Client: What stands out on this target is an aspartate on a helix whose neighbours at the site include several isoleucines: one acidic spot in greasy surroundings. The target is a zinc finger DksA/TraR C4-type domain-containing protein from the Patescibacteria group, and the binder is a nanobody. No binding has been measured here; structures and outcomes alike are computed. Residues are numbered sequentially along each chain shown.
Target sequence: MNDYTKYKKALDTEFENLGKELSKLGIQNIEDPSSWDVKNPEMDIMGADENEVADRSEEIQIDSIILNELTVRYNNVVRALRKLKDGTYGMCEIDGKPIEEDRLQANPSARTCMEHVEQEQV
Starting nanobody: QVQLQESGGGLVQAGGSLRLSCVASGRTISSDVMVWFRQAPGKERKFVAAILSSITFYAESVKGRFTISRDNAKNTVHLQMNSLKPEDTAVYYCHSLDTSTRKNYWGKGTQVTVSS

The predicted pose of the binder on its target:
């Protein structure tokens, strides 16, 4: 029987770090907590014409890339912590078999084994 | 006046390694999103890697080969580039985003050329 409780501290730390950094860049949607919006998007583009929006497009792309990736990681951590609580942690979501230990050690929020990594759902 | 200065570029054979550095002056970058972009001739500037606090991000094309790191004591960000491929040939730009003001800063770029 695998004891996965050793990953809880790492997941808790990552949850706190990701939440802190997400709050710097975005605002969590109240009605959908898995969704985050870029902070002050209306201040950056609402008063701007199309040319000003184009001039800031690289800045918006950077924020969107980072926020999107942070959101995916955050949601995976929340899911992993829930799985630890309900006893389902460590199982591949695609085939139900145990995720490789070295994969969990490298990424405690992994949702699939290496064989099915391309099929991870958001 | 805020300045970002890249260094460490050059010519290297495929399979080789380079370490890029970006030194900031005029502001402390420890709280910024620090980003490396690259631009190949005739192509758009593309995201390579980013670091925010201790959290790192990589483009899929460089994951496992490149490592971004930050040295806050030296106000510097590094990009360690291993297993270089000709496709990695580009001008590499350092970029800093102040998360509180949304101001951003760009370096001048450093050329990386990977020969076959």
């Amino acid at each position: 029987m695998n004891d996965y409780t050793k990953y809880k501290k790492a997941l808790d730390t990552e949850f706190e770090n990701l939440g802190k950094e997400l709050s710097k860049l975005g605002i969590q949607n109240i009605e959908d907590p898995s969704s985050w919006d870029v902070k002050n998007p209306e201040m950056d583009i609402m008063g701007a014409d199309e040319n000003e929006v184009a001039d800031r497009s690289e800045e918006i792309q950077i924020d969107s890339i980072i926020l999107n990736e942070l959101t995916v990681r955050y949601n995976n951590v929340v899911r992993a912590l829930r799985k630890l609580k309900d006893g389902t942690y460590g199982m591949c979501e695609i085939d139900g078999k145990p995720i490789e230990e070295d994969r969990l050690q490298a990424n405690p929020s992994a949702r699939t084994c290496m064989e099915h990594v391309e099929q991870e759902q958001v | 006046q805020v300045q970002l200065q890249e260094s460490g570029g050059g010519l290297v054979q495929a399979g080789g390694s380079l370490r890029l550095s970006c030194v900031a002056s005029g502001r402390t970058i420890s709280s910024d999103v620090m980003v490396w972009f690259r631009q190949a001739p005739g192509k758009e500037r593309k995201f390579v890697a980013a670091i925010l606090s201790s959290i790192t991000f990589y483009a899929e094309s460089v994951k496992g080969r490149f490592t971004i790191s930050r040295d806050n004591a030296k106000n510097t960000v590094h990009l360690q580039m291993n297993s270089l491929k000709p496709e990695d040939t580009a001008v590499y730009y350092c970029h800093s985003l102040d998360t509180s003001t949304r101001k951003n800063y760009w370096g001048k770029g450093t050329q990386v050329t990977v020969s076959s």
How does the starting design meet that aspartate?

Consultant: The aspartate is the target's Asp63, and in the predicted complex the binder's Arg102, in CDR3, forms a salt bridge with it. Nearby, the binder's Phe37 and His95 rest against the target's Ile62. CDR2 covers another part of the site, with Ile55 on Leu18, Glu21 and Leu70, and Phe57 on Ile66, Glu69, Leu70 and Arg73.

Client: The first step is I55K + F57L + N104D. Two mutations are in CDR2 and one is in CDR3. What happens?

Consultant: The variant is less likely to bind, by the model, so the starting design remains the best design so far. Ile55 and Phe57 lose the contacts just described, and Asn104 had only a light touch on the target's Glu59. No reliable pose replaces them. Lysine's charge probably suits the greasy part of Ile55's site poorly, but three mutations together leave the blame unassigned.

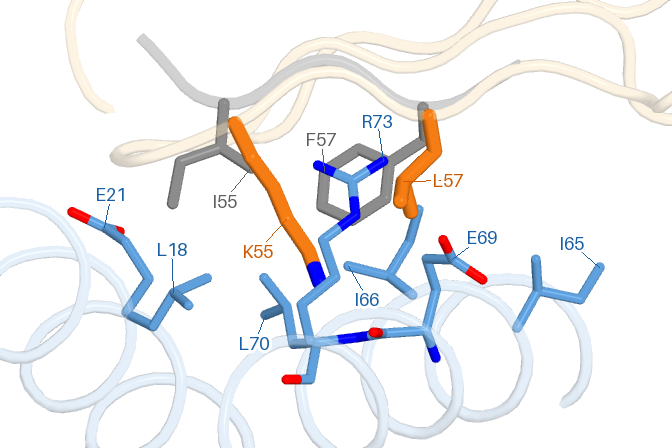
Close-up of I55K and F57L laid onto the earlier design's pose, with the old side chains gray, the new ones orange and target residues including Leu18, Glu21, Leu70 and Arg73 blue. Each close-up shows one of several predicted models, with close polar atoms joined by dashes; some don't hold up in repeat predictions, and the text doesn't count them.

Client: And F57L alone, on the starting design?

Consultant: It is more likely to bind, by the model, and becomes the best design so far. Leu57 keeps the target's Leu70 and Arg73 but gives up direct contact with Ile66 and Glu69. The binder's Val35 and Phe47 now reach Ile66, and Phe47 also meets Glu69. The smaller side chain may make room for them.

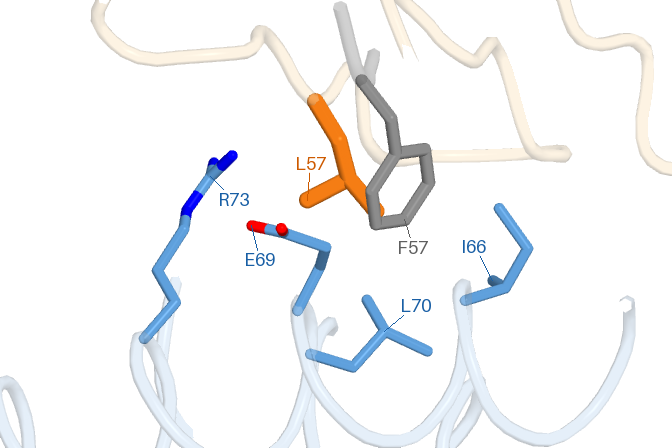
Close-up of F57L with the target's Ile66, Glu69, Leu70 and Arg73.

Client: With Leu57 in place, the next step is A50F, also in CDR2. Does it help?

Consultant: No: by the model, this variant is far less likely to bind, and the mutation is dropped. Ala50 sits lightly against the target's Ile66. With phenylalanine there, the model settles on no trustworthy pose, perhaps because the ring is too bulky for the space.

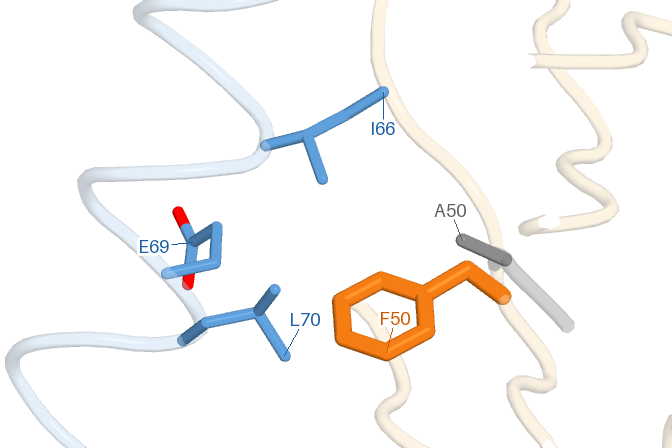
Close-up of A50F with the target's Ile66, Glu69 and Leu70.

Client: What about S31D + L52A + K103R, one mutation in each CDR?

Consultant: By the model, the trio is less likely to bind, so the best design so far stands. Asp31 gains a faint contact with the target's Lys24, Ala52 keeps Glu21 but loses Leu70, and Arg103 loses Lys103's light touch on Glu59. Elsewhere, Ser54 gains a hydrogen bond to Asn17, Leu57 meets Glu69, and Arg102 bonds to Lys39's backbone. Against that, Ser53's side-chain hydrogen bonds to Glu21 and Lys24 vanish, as does the one from Ser54's backbone to Glu21. Those losses may outweigh the gains.

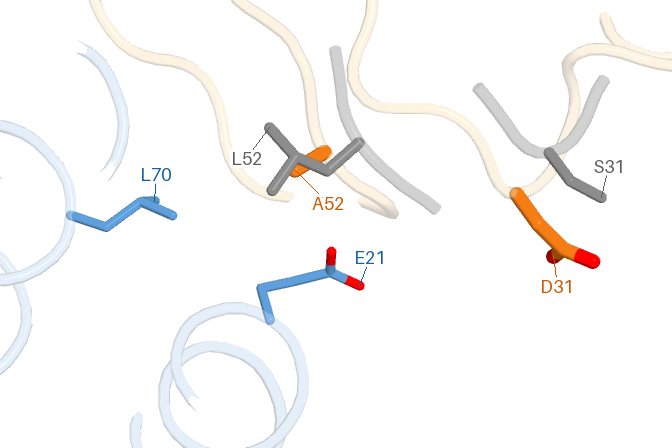
Close-up of L52A and S31D with the target's Glu21 and Leu70.

Client: Next is L97F, in CDR3. How does it fare?

Consultant: It is about as likely to bind, by the model, and is not carried forward. Leu97 only brushes the target's Leu25 and Asp63, while Phe97 presses on both. Arg102, however, loses its hydrogen bond to Lys24's backbone, which may cancel the benefit.

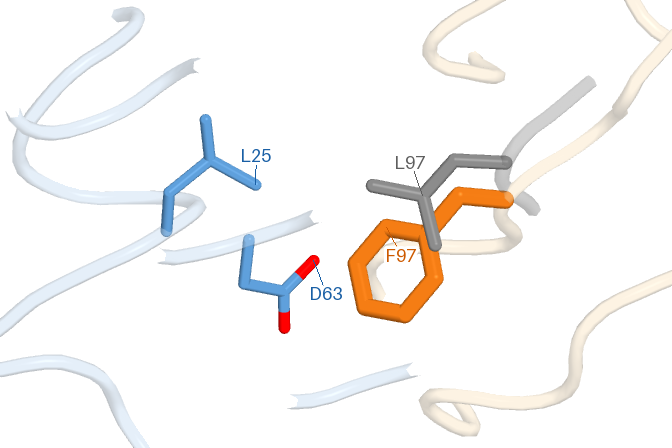
Close-up of L97F with the target's Leu25 and Asp63.

Client: S53L + S54M + I55L changes three neighbours in CDR2. What does that do?

Consultant: The variant is far less likely to bind, by the model, and is set aside. In the best design so far, Ser53 and Ser54 both hydrogen-bond to the target's Glu21, Ser53 also to Lys24, while Ile55 covers Asn17, Leu18, Glu21 and Leu70. The new pose is too uncertain to read. Leucine and methionine side chains cannot replace the serines' hydrogen bonds, a likely part of the problem, though the mutations are not separated.

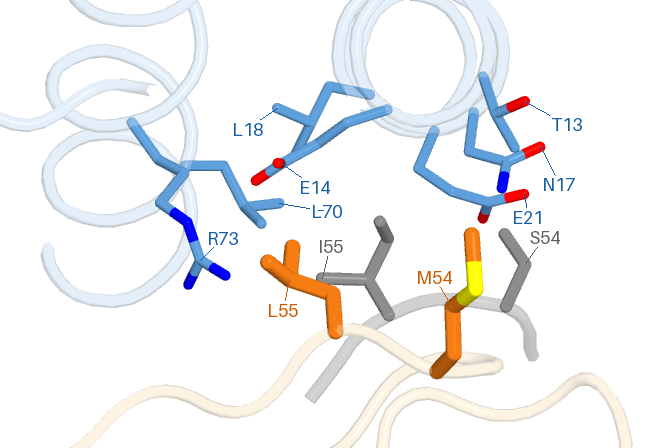
Close-up of I55L and S54M with target residues including Asn17, Leu18, Glu21 and Leu70.

Client: Then V33I + S54T + R102K, spread over the three CDRs?

Consultant: There is little to choose between them: the variant is about as likely to bind, by the model, and the best design so far is kept. Ile33 rests on the target's Leu25, where Val33 only grazed Ile66. Thr54 keeps its backbone hydrogen bond to Glu21 but loses the side-chain one, and Ser53 loses Lys24. Lys102 still bonds to Lys24's backbone, yet the salt bridge with Asp63 is gone, along with contacts to Leu25 and Pro41. Arg102 also sat near the like-charged Lys39, so relief there may offset part of the loss.

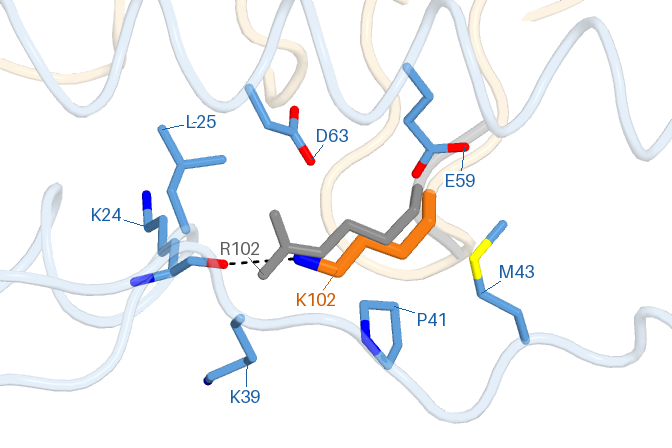
Close-up of R102K with target residues including Lys24, Lys39 and Asp63.

Client: How about V35T + I55N + L57P?

Consultant: This one is far less likely to bind, by the model, and goes no further. Val35 lies on the target's Ile66, Ile55 on the Leu18 and Leu70 region, and Leu57 on Leu70 and Arg73. None of these contacts can be confirmed in the variant. Threonine and asparagine are more polar, probably a poor match for the greasy residues, but proline's share is unknown.

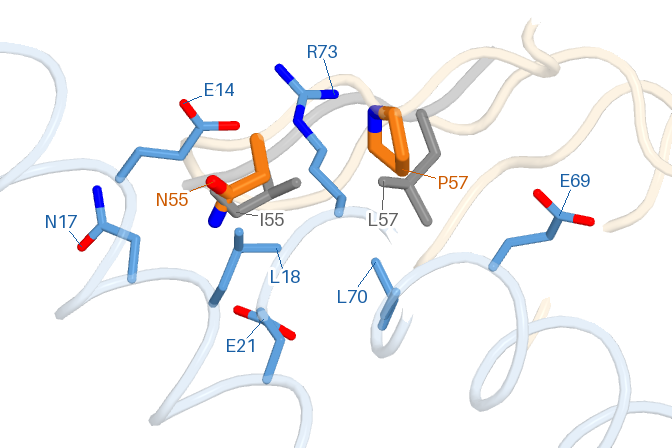
Close-up of I55N and L57P with target residues including Leu18, Glu21, Leu70 and Arg73.

Client: S54R puts a positive charge in CDR2. Is that useful?

Consultant: The variant is about as likely to bind, by the model, so Ser54 stays. Arg54 covers the target's Asn17, Lys20 and Glu21, and its backbone keeps the hydrogen bond to Glu21, though the side-chain one is lost. Attraction to Glu21 is probably offset by repulsion from Lys20 and Lys24.

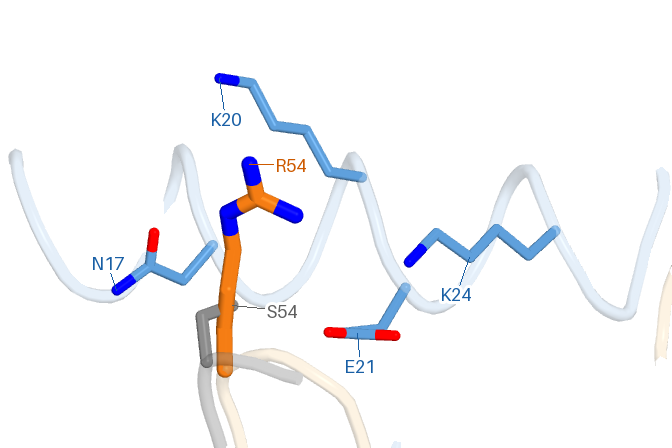
Close-up of S54R with the target's Asn17, Lys20, Glu21 and Lys24.

Client: What follows from L52F + S54A + T101D?

Consultant: By the model, it is far less likely to bind, and the best design so far holds. Leu52 touches the target's Glu21 and Leu70, Ser54 meets Asn17 and hydrogen-bonds to Glu21, and Thr101 has no lasting contact. The variant's pose is unreliable. Phenylalanine's extra bulk may be a strain at position 52, but the trio gives no proof.

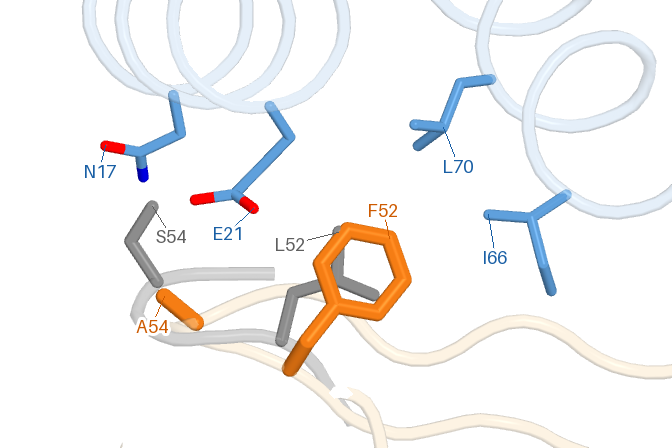
Close-up of L52F and S54A with the target's Asn17, Glu21, Ile66 and Leu70.

Client: K103R now comes by itself. Any difference?

Consultant: Hardly any: the variant is about as likely to bind, by the model, and Lys103 is retained. Either residue only skims the target's Glu59, and both are positively charged, which fits the flat result. Leu57 gains Glu69 as Phe47 loses it, and Arg102 drops its bond to Lys24's backbone.

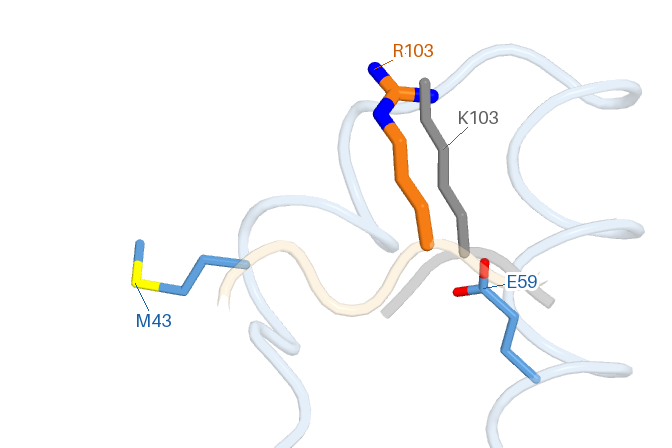
Close-up of K103R with the target's Met43 and Glu59.

Client: And I55Q + H95Y + R102T?

Consultant: It is far less likely to bind, by the model, and is rejected. At stake are Ile55's broad contacts, His95's place on the target's Ile62, and Arg102's salt bridge with Asp63. The model shows no dependable arrangement afterwards. Threonine has no charge to answer Asp63, a plausible contributor among three.

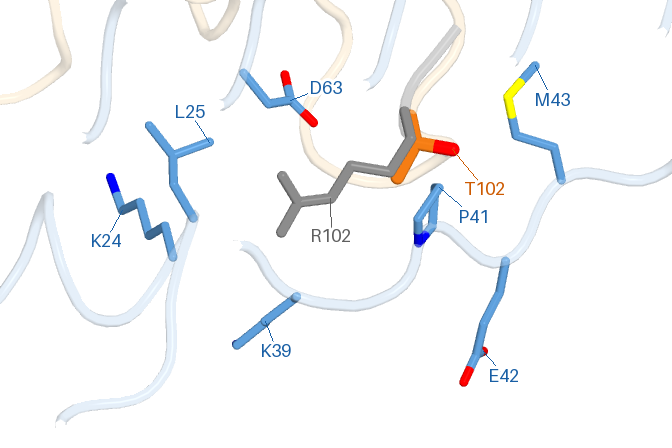
Close-up of R102T laid onto the earlier design's pose, with target residues including Lys24, Lys39 and Asp63.

Client: L97I + T101I + N104Y stays within CDR3. Where does it land?

Consultant: Level with the best design so far, which is kept: the variant is about as likely to bind, by the model. Ile97 lightly touches the target's Ile62 and Asp63, and residue 101 still finds no steady partner. Tyr104 covers Glu59 and Asp63 and hydrogen-bonds to Asp63, but Asn104's backbone bond to Glu59 is gone. Ser53 and Ser54 also lose hydrogen bonds to Lys24 and Glu21, a likely counterweight.

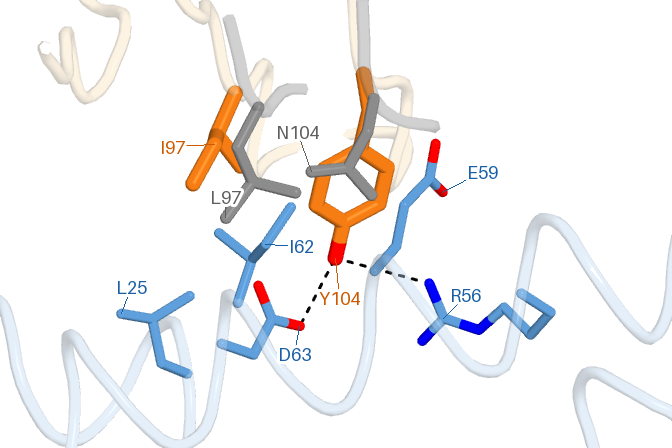
Close-up of N104Y and L97I with target residues including Leu25, Glu59, Ile62 and Asp63.

Client: What if position 104 becomes greasy, with N104L alone?

Consultant: The variant is less likely to bind, by the model, and Asn104 remains. Leu104 touches the target's Glu58, Glu59 and Ile62, more residues than before, but the backbone hydrogen bond to Glu59 disappears. A greasy side chain is probably a poor partner for two acids.

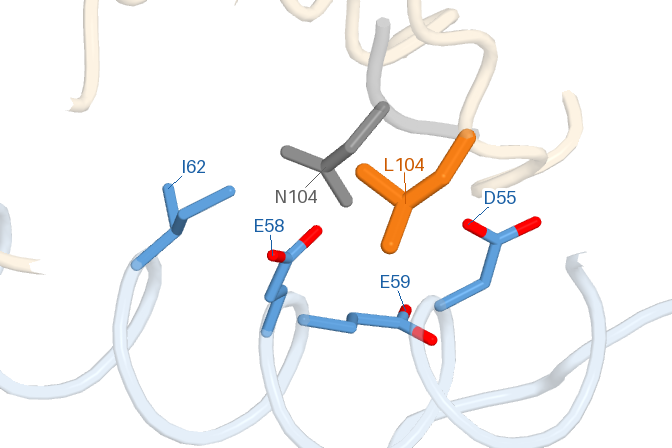
Close-up of N104L with the target's Asp55, Glu58, Glu59 and Ile62.

Client: Next, L57S + R102V + K103H?

Consultant: By the model, this is far less likely to bind, so nothing changes in the best design so far. Leu57's hold on the target's Leu70 and Arg73, Arg102's salt bridge with Asp63 and Lys103's faint contact with Glu59 all lack a credible successor. Valine removes the charge facing Asp63, which may matter, though the mutations cannot be told apart.

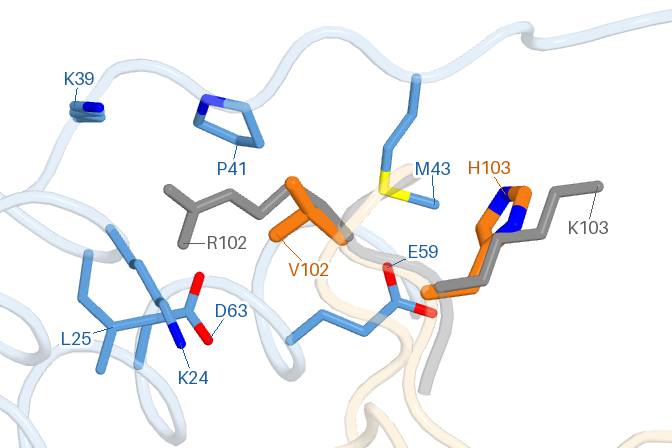
Close-up of R102V and K103H laid onto the earlier design's pose, with target residues including Lys39, Glu59 and Asp63.

Client: L52M swaps one greasy CDR2 side chain for another. Does the model notice?

Consultant: Barely: the variant is about as likely to bind, by the model, and Leu52 stays. Met52 touches the same target residues, Glu21 and Leu70, as expected for two greasy side chains of similar size.

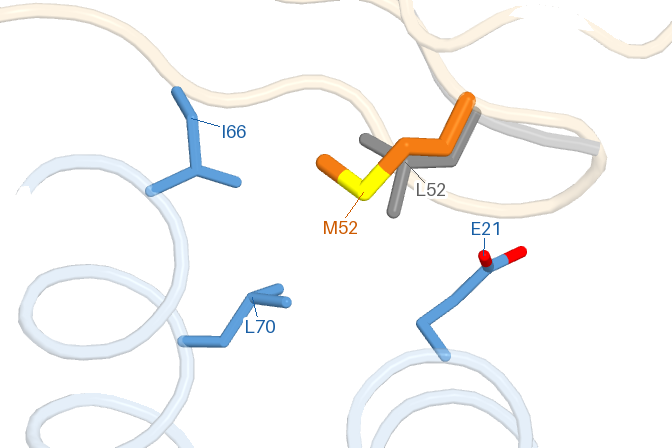
Close-up of L52M with the target's Glu21, Ile66 and Leu70.

Client: Now L52A + S53G + N104H, two mutations in CDR2 and one in CDR3?

Consultant: The trio is more likely to bind, by the model, and becomes the best design so far. Ala52 keeps the target's Glu21 but not Leu70, and Gly53 only grazes Glu21, without Ser53's hydrogen bonds. His104 covers Glu59 and Ile62 and hydrogen-bonds to Asp63. Ser54 trades its bonds to Glu21 for one to Asn17, Ile55 releases Glu21, Leu57 gains Glu69, and Thr99 gains Lys24. Histidine's polar ring beside the acids may be what helps, but no variant isolates it.

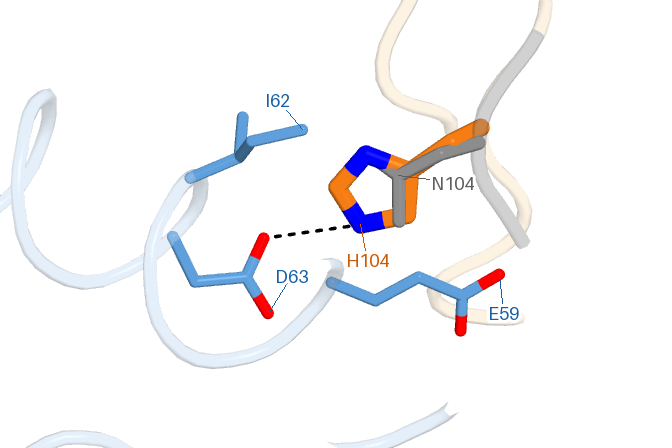
Close-up of N104H with the target's Glu59, Ile62 and Asp63.

Client: Building on that, what does V35K + T56S + Y58F do?

Consultant: It is less likely to bind, by the model, and is not adopted. Lys35 forms a salt bridge with the target's Asp63 and touches Ile62, but leaves Ile66. Ser56 lacks Thr56's backbone hydrogen bond to Arg73, and residue 58 has no steady contact either way. The whole pose shifts: Ser31 bonds to Lys24, Val33 meets Leu25, and Phe47's backbone bonds to Glu58, while Phe47 leaves Ile65 and Glu69, and Ala52 leaves Glu21. The new charge pairing apparently does not repay the lost contacts.

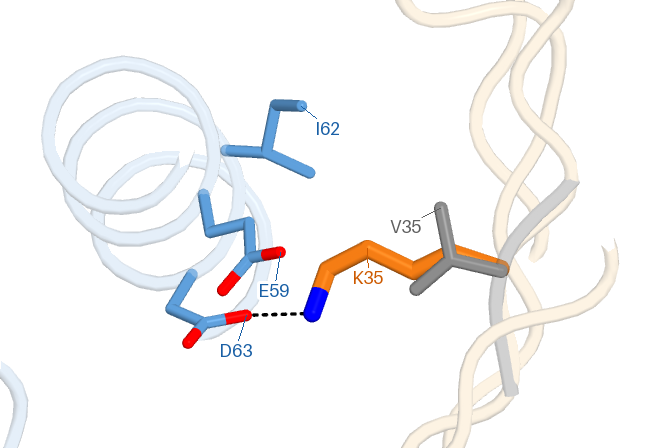
Close-up of V35K, the old binder laid onto the new pose, with the target's Glu59, Ile62 and Asp63.

Client: And V33I + T56P + L97I, on the same best design so far?

Consultant: The variant is more likely to bind, by the model, and is carried forward. Ile33 rests on the target's Leu25 as well as Ile66, and Ile97 lightly touches Leu25, Ile62, Asp63 and Ile66. Pro56 keeps the backbone hydrogen bond to Arg73. Ile55 regains Glu21, while Ser54 loses Asn17 and Thr99 loses Leu25. The larger Ile33 may fill the greasy surface better, though credit is shared.

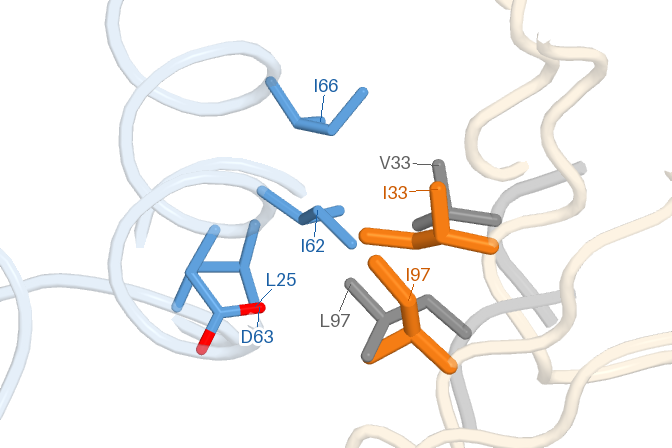
Close-up of L97I and V33I with the target's Leu25, Ile62, Asp63 and Ile66.

Client: Which design is the overall best, then?

Consultant: This last one. It carries V33I, L52A, S53G, T56P, F57L, L97I and N104H, and is far more likely to bind than the starting design, by the model, with moderate confidence in the interface.
Final design: QVQLQESGGGLVQAGGSLRLSCVASGRTISSDIMVWFRQAPGKERKFVAAIAGSIPLYAESVKGRFTISRDNAKNTVHLQMNSLKPEDTAVYYCHSIDTSTRKHYWGKGTQVTVSS

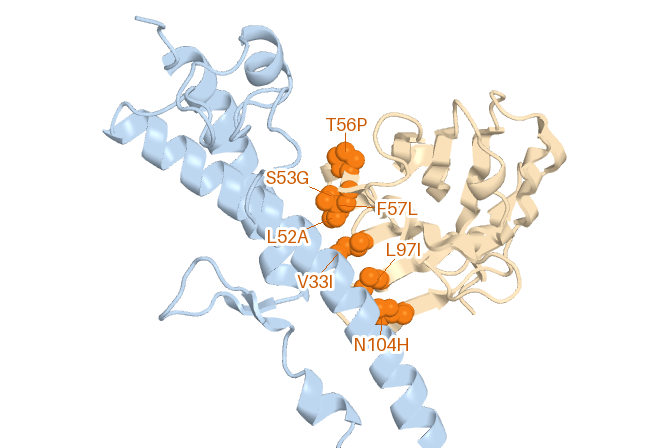
The whole final complex, target pale blue and binder pale orange, with the side chains that differ from the start as orange spheres.

Client: What does this target want from a binder?

Consultant: The predictions favor greasy side chains over the target's Leu18, Ile62, Ile66 and Leu70. In the binder, Ile55, Leu57, Val35 and Ile33 serve there, with Phe37, Phe47 and Trp106 from the framework. Leucine at 57 is the clearest gain, since it is tested alone. Every change at 55 accompanies a loss, but always in company, so keeping isoleucine is prudent rather than proven. Position 50 should stay small.

Around Asp63 and Glu59, the predictions favor polar or positively charged partners. Arg102 pairs with Asp63; lysine is tolerated in a mixed step, while uncharged replacements appear only in heavily losing trios. At 104, histidine sits in a winning trio and tyrosine in a neutral one, whereas leucine alone does worse. Yet charge is no cure-all: lysine at 35 reaches Asp63 in a losing trio.

Some positions are forgiving. Methionine at 52, arginine at 54 or 103, and phenylalanine at 97 change little by themselves. Alanine at 52 appears in both a losing and a winning trio, so its own effect stays open. What to avoid, on this evidence, is bulk at 50 and a greasy side chain at 104; polar replacements at 35, 55 and 57 look risky, though none is tested alone.